Side-chain replacements in a nanobody modelled against ribosomal protein uL29

The target is uL29, a small, largely helical protein of the bacterial large ribosomal subunit. The site lies mostly on its helices and combines alanines and other aliphatic residues with many polar and charged side chains.

Target sequence: MKKEEIKELSIQELTAQIEAAEKAYRELKVAHAISPVDNPAKITKDRREIARLKTVLRQKEIAAAKEAASEVK

Starting nanobody: EVQLVESGGGLVQPGGSLRLSCAASGFSIKYFYMAWFRQAPGKEREGVSGILRLIDVTYYADSVKGRFTISSDNAKNTVYLQMNSLRPEDTAVYYCARILGGDPSLLNPDDANYWGKGTLVTVSS

This is the structural model for those sequences.
Amino acid sequence: MKKEEIKELSIQELTAQIEAAEKAYRELKVAHAISPVDNPAKITKDRREIARLKTVLRQKEIAAAKEAASEVK
Amino acid sequence: EVQLVESGGGLVQPGGSLRLSCAASGFSIKYFYMAWFRQAPGKEREGVSGILRLIDVTYYADSVKGRFTISSDNAKNTVYLQMNSLRPEDTAVYYCARILGGDPSLLNPDDANYWGKGTLVTVSS
């Protein structure tokens, strides 16, 4: 059985890790603005990794809302 | 279900080196902020180093910068702490932790939601 490890994360876990990554990402962007000879490809890569987590989080939020709605009859 | 198991502690002379390992099970370290903390006798648990593997960011307490290196191996689901140039003040029980929330630069023990049992490091002549 194939599974994606990201899909196994809970909404709470995804939210917390996205927040931590965004805080770290903002620090990286500041460091890059001060010293642009750093690795600019990392800035783009890191933004994409965070966006991937946000997409999964949104999918889980939609699924949870659908489950809550289907329980109301 | 979540377990963190530290190993690699021991007795070492000042100036020596040790490598600590934290084997994780029940979750993937790739998606979590993982950190090392330490607690010396009579002192509060303090942050040592952290790694956010998702975007390859590491943090270090000022007291260990340049001497300690945090790393991870996602295939083995293990976090490492390479400790070089050890000093007697590094003597402590070292803990691996999984962090859920908070500011990653602060290495705040209140942000950890799972802890290992710890591994003792003694630096003594």

All structures and changes in binding described here come from computation, with no laboratory measurement. Numbering is sequential along each chain rather than by an antibody scheme, and residues belong to the nanobody unless assigned to the target. Each variant is made from, and compared with, the best design so far, called the template.

1. Ser28Asp, Tyr31Arg, Phe32Thr and Ser105Pro are together disfavored by the calculation. In the template, Ser28 hydrogen-bonds to target Glu5, Tyr31 covers target Glu5, Ile6, Leu9 and Leu53, and Phe32 meets target Leu9, Glu13 and Gln17. Ser105 only grazes target Glu27. The variant has no reliable pose, but losing both CDR1 rings and placing an acid near a glutamate are plausible costs.

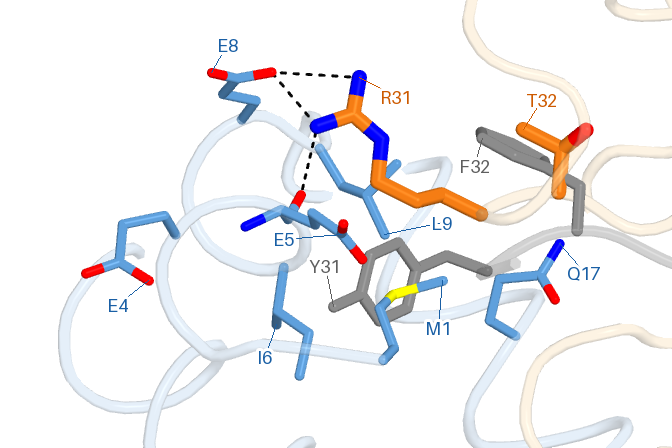
Tyr31Arg and Phe32Thr near target Glu5, Ile6, Leu9 and Gln17, with old side chains gray, new ones orange and target residues blue. The close-ups each come from a single predicted structure, whose polar contacts are dashed; only those that persist from model to model count as bonds in the text.

2. With Gly102Phe, the nanobody is predicted to bind more weakly. This CDR3 glycine just reaches target Ala20 and Lys23. The variant cannot be placed confidently; a phenyl ring may be too bulky here.

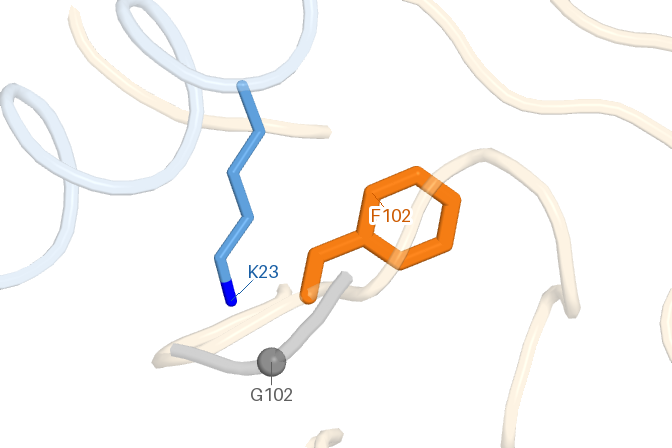
Gly102Phe, superposed on the template's pose, beside target Lys23.

3. The calculation disfavors Ser28Asn, Arg98Ala, Asp103Gly and Pro104Ser, and finds no dependable pose. The set removes the Arg98 salt bridge to target Glu13, the Asp103 side chain lying against target Lys23, and the proline ring resting on target Ala20 and Lys23. It also alters the hydrogen-bond partner of target Glu5. Any of these could matter.

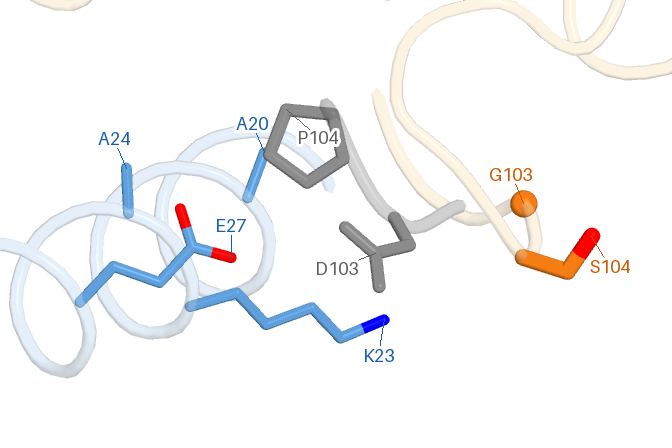
Pro104Ser and Asp103Gly, superposed on the template's pose, with target Ala20, Lys23, Ala24 and Glu27.

4. Phe32Arg, Leu52Phe, Asp56Met and Ile99Val give weaker predicted binding. The model is too uncertain to show new contacts, but methionine cannot reproduce the Asp56 salt bridge to target Lys45. Arginine may also suit target Leu9 less well than phenylalanine does, and a ring at 52 could crowd target Ala21.

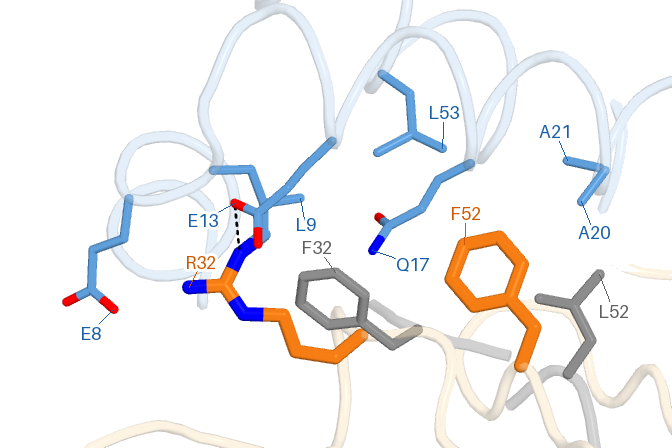
Phe32Arg and Leu52Phe with target Leu9, Glu13, Gln17, Ala20 and Ala21.

5. Ile99Phe alone is disfavored by the calculation. Ile99 forms a backbone hydrogen bond with target Gln17, which phenylalanine could in principle keep, so the contacts do not explain the result. No trustworthy pose emerges; the ring perhaps disturbs CDR3 itself.

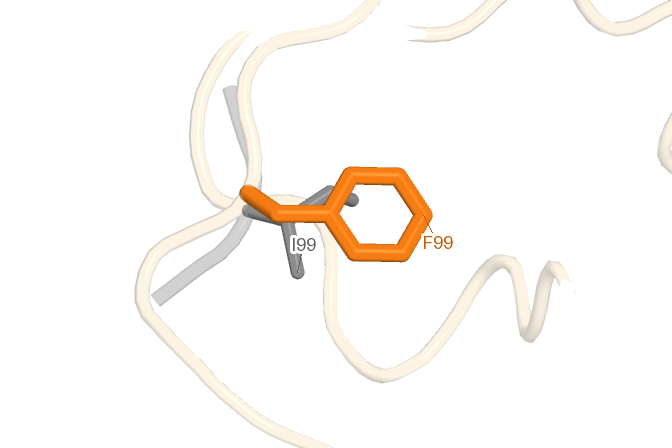
Ile99Phe, with no target residue near enough to draw.

6. The variant carrying Tyr31Leu, Leu52Thr, Ile55Phe and Gly101Thr is predicted to bind more weakly. In CDR2 of the template, Ile55 sits among target Ala21, Ala24, Tyr25 and Asp46, its backbone hydrogen-bonded to target Lys42. A ring might overfill that space, while the smaller residues at 31 and 52 offer less nonpolar surface. With the pose unresolved, these remain conjectures.

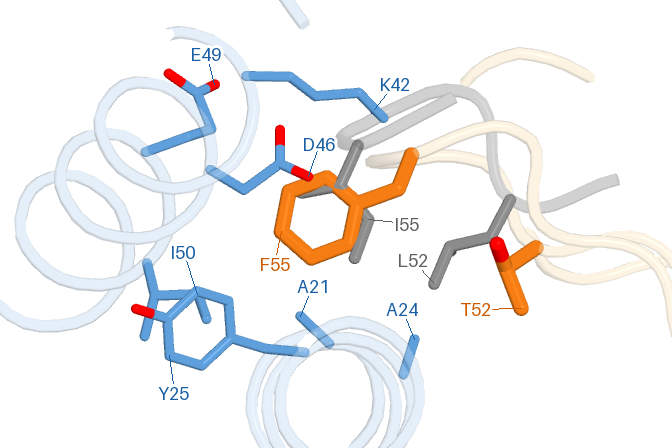
Ile55Phe and Leu52Thr with target Ala21, Ala24, Tyr25 and Asp46.

7. Tyr31Phe, Tyr33Phe, Ile55Val and Ile99Leu are jointly disfavored by the calculation. All are conservative, and the template's hydrogen bonds from 33 and 99 to target Gln17, and from 55 to target Lys42, use the backbone. The variant nevertheless lacks a credible pose, and the old contacts offer no clear reason.

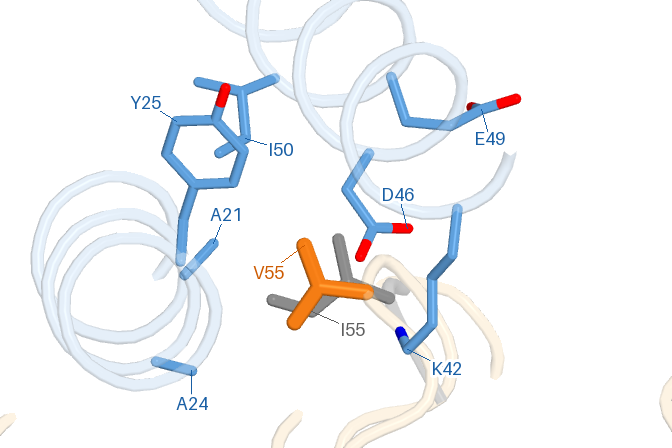
Ile55Val among target Ala21, Ala24, Tyr25, Lys42 and Asp46.

8. Asp103Asn weakens predicted binding. Asp103 lies against target Lys23 but also near the like charge of target Glu27. The amide keeps the shape and drops the charge, suggesting that attraction to the lysine outweighs repulsion from the glutamate, though no confident pose confirms this.

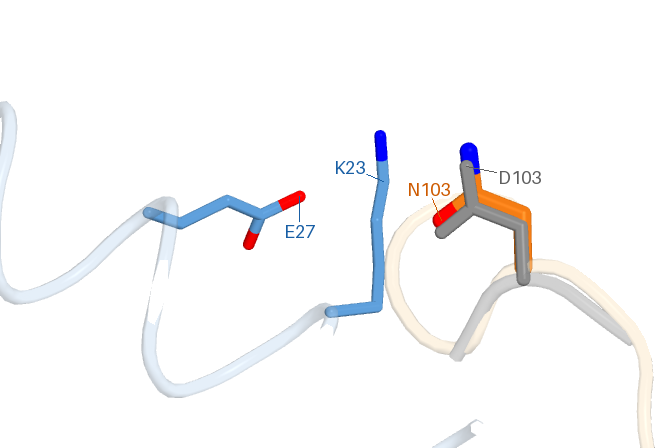
Asp103Asn beside target Lys23 and Glu27.

9. Lys30Arg, Tyr33Ile, Leu52Ile and Arg53Val leave predicted binding essentially unchanged. Arg30 gains a salt bridge to target Glu49 but approaches target Arg52. Ile33 keeps the backbone bond to target Gln17 and adds packing there and on target Ala20; Ile52 still meets target Ala21, and position 53 remains without steady contact. Asp103 pairs with target Lys23, while Ile55 and Leu100 lose contact with target Ala24 and Ala16, respectively. Gains and losses may cancel, and the starting design remains the template.

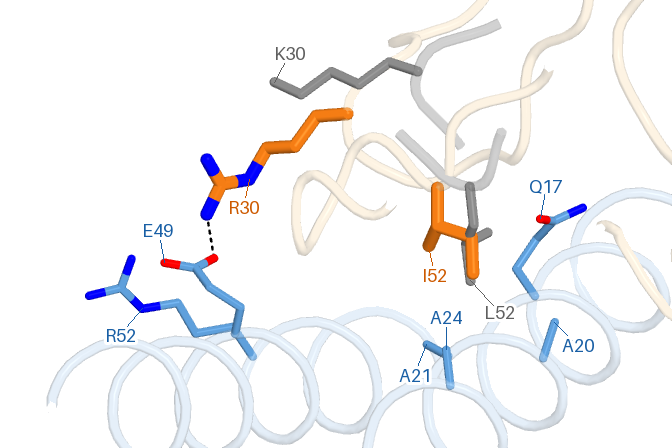
Leu52Ile and Lys30Arg with target Ala21, Glu49 and Arg52.

10. With Leu54Phe and Leu100Met, the nanobody is predicted to bind more tightly. Phe54 keeps the leucine's contacts with target Glu49 and Leu53 and also reaches target Ala21, whereas Met100 meets the same target Gln12, Glu13 and Ala16 as before. Leu52 gains target Ala20, Asp56 adds a backbone hydrogen bond to target Lys42, and Ile55 leaves target Ala24. The larger ring may fill the space between helices better, although its contribution is not isolated. Both replacements enter the template.

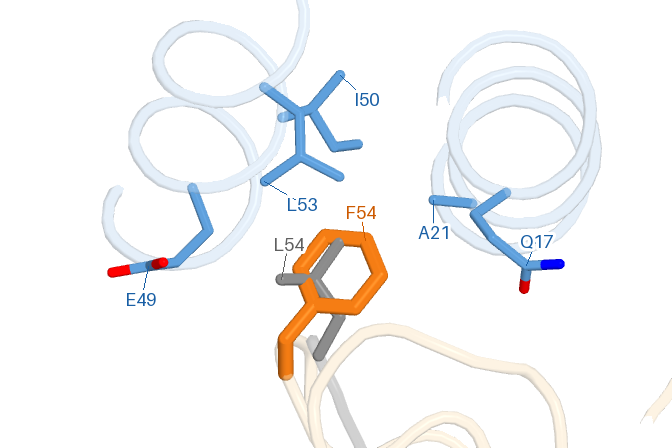
Leu54Phe among target Ala21, Glu49, Ile50 and Leu53.

11. The calculation strongly disfavors Gly101Thr with Pro104Leu. Gly101 previously skims target Ala16, and Pro104 rests on target Ala20 and Lys23. No reliable pose results; exchanging both a glycine and a proline may reshape CDR3.

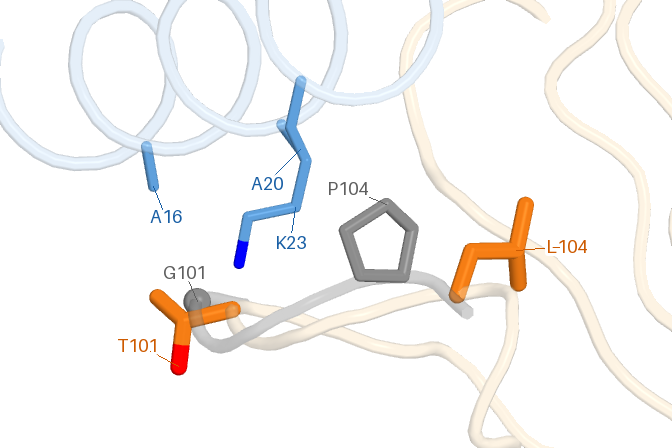
Pro104Leu and Gly101Thr with target Ala16, Ala20 and Lys23.

12. Ser28Phe, Tyr33Thr, Ile55Val and Ile99Val are predicted to make binding much weaker, with the placement left uncertain. Phenylalanine lacks the hydroxyl that Ser28 offers target Glu5. The other replacements shrink residues whose backbones bond to target Gln17 or Lys42, and their separate effects are unknown.

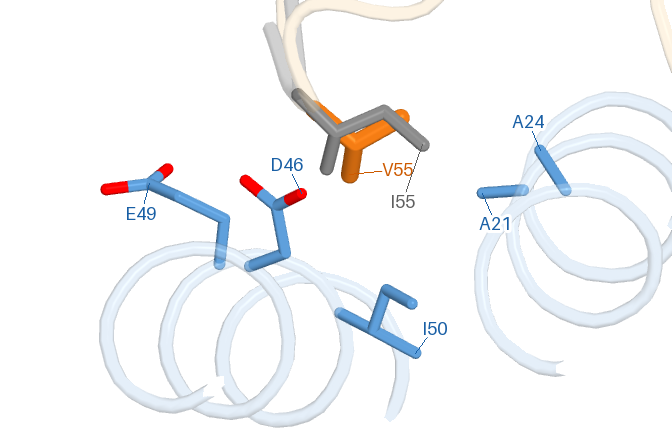
Ile55Val, superposed on the template's pose, with target Ala21, Ala24 and Asp46.

13. The pair Tyr59Arg and Gly102Pro is strongly disfavored by the calculation. In the template, Tyr59 hydrogen-bonds to target Glu27 and Gly102 brushes target Lys23. Arginine might have paired with the glutamate, but no dependable pose appears, and the contacts do not identify the cause.

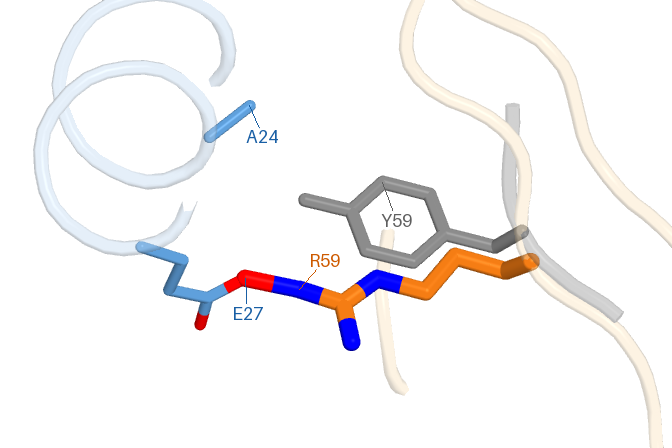
Tyr59Arg near target Ala24 and Glu27.

14. Ile55Val alone makes no appreciable difference to predicted binding. Valine preserves the packing on target Ala21 and Asp46 and the backbone bond to target Lys42. The extra carbon therefore seems dispensable, and this replacement alone cannot account for variant 12. The template retains isoleucine.

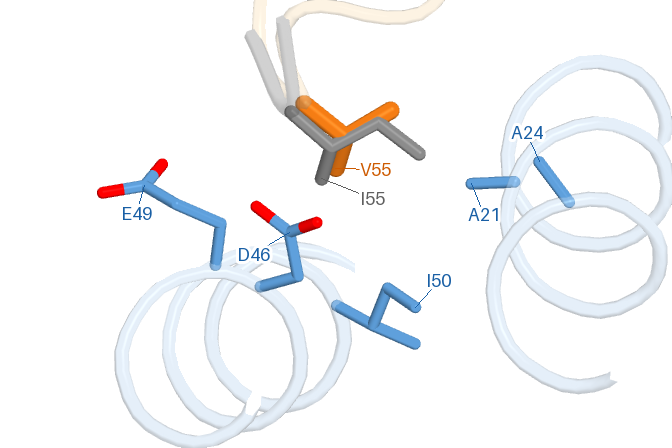
Ile55Val with target Ala21, Ala24 and Asp46.

15. Tyr33Gln, Ile99Leu, Gly102Pro and Leu106Ala are together favored by the calculation. Positions 33 and 99 keep their backbone bonds to target Gln17, while the Gln33 amide adds another and the residue meets target Ala20. Pro102 lies against target Glu19; position 106 has no steady contact before or after. Asp103 gains a salt bridge to target Lys23, although Pro104 leaves that lysine, Tyr59 loses its bond to target Glu27, and Lys30 nears target Arg52. The added polar pairing may explain the gain. Proline is evidently tolerated at 102 in this setting, casting suspicion on Tyr59Arg in variant 13. All four replacements are carried forward.

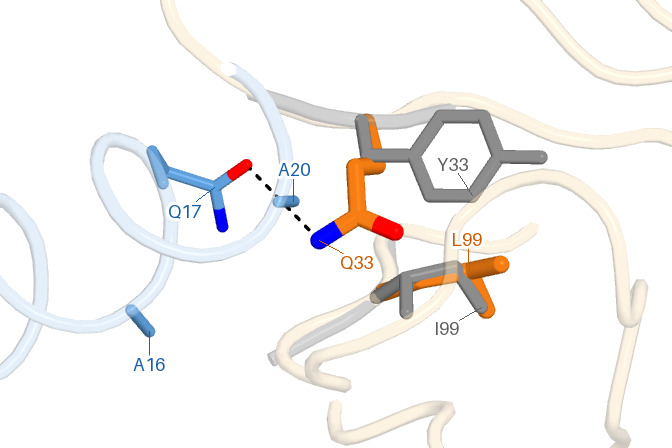
Tyr33Gln and Ile99Leu with target Ala16, Gln17 and Ala20.

16. Asn113Asp is predicted to tighten binding. Neither side chain makes steady contact with the target. Elsewhere, Lys30 moves away from the like charge of target Arg52, while Ser28 and Val57 lose their packing on target Glu5 and Ala24, respectively. These shifts do not clearly explain the gain, which may be indirect. The replacement is kept.

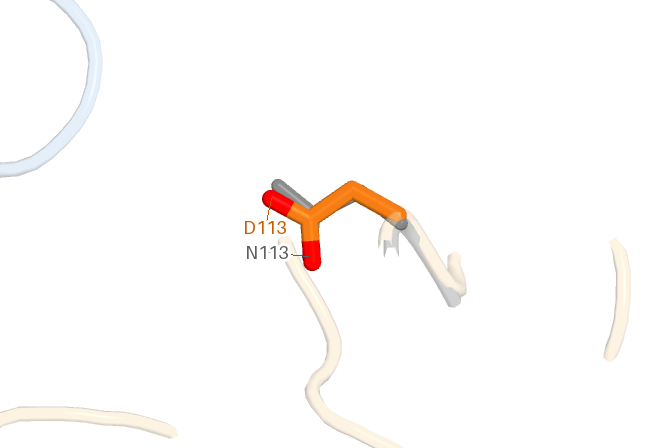
Asn113Asp, with no target residue near enough to draw.

Variant 16 is the best design overall, combining Tyr33Gln, Leu54Phe, Ile99Leu, Leu100Met, Gly102Pro, Leu106Ala and Asn113Asp. It is predicted to bind far more tightly than the starting nanobody, with moderate confidence in the modelled interface.

Final nanobody: EVQLVESGGGLVQPGGSLRLSCAASGFSIKYFQMAWFRQAPGKEREGVSGILRFIDVTYYADSVKGRFTISSDNAKNTVYLQMNSLRPEDTAVYYCARLMGPDPSALNPDDADYWGKGTLVTVSS

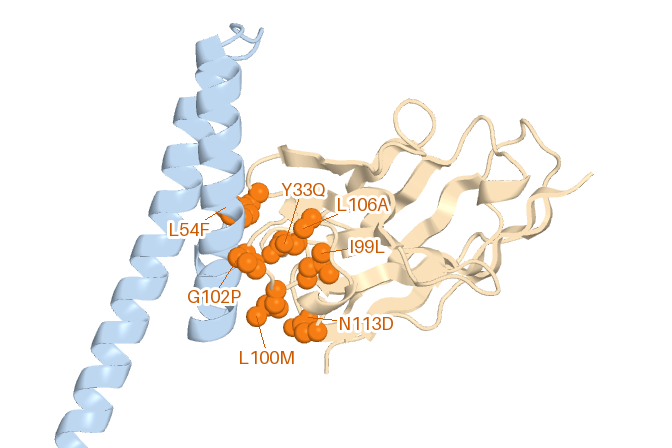
The final complex, with the target pale blue, the nanobody pale orange and side chains that differ from the start as orange spheres.

Against this target, the predictions favor nonpolar packing flanked by complementary charges. Tyr31 and Phe32 cover the patch around target Leu9, and Phe54 spans target Ala21, Glu49, Ile50 and Leu53. Aliphatic residues at 52 and 55 meet target Ala21, with isoleucine or valine serving at 55. In CDR3, Met100 lies on target Gln12, Glu13 and Ala16, and prolines 102 and 104 on target Glu19 and Ala20. Target Gln17 is met by backbone bonds from 33 and 99 and by the Gln33 amide. The favored designs keep acids at 56 and 103 for target Lys45 and Lys23, arginine at 98 for target Glu13, and, in the best, aspartate at 113 outside the interface. The clearest things to avoid, each disfavored alone, are phenylalanine at 99 or 102 and neutralizing Asp103 to asparagine. Replacing the rings at 31 and 32, Tyr59, Gly101 or Pro104 also warrants caution, although that evidence comes only from combined replacements.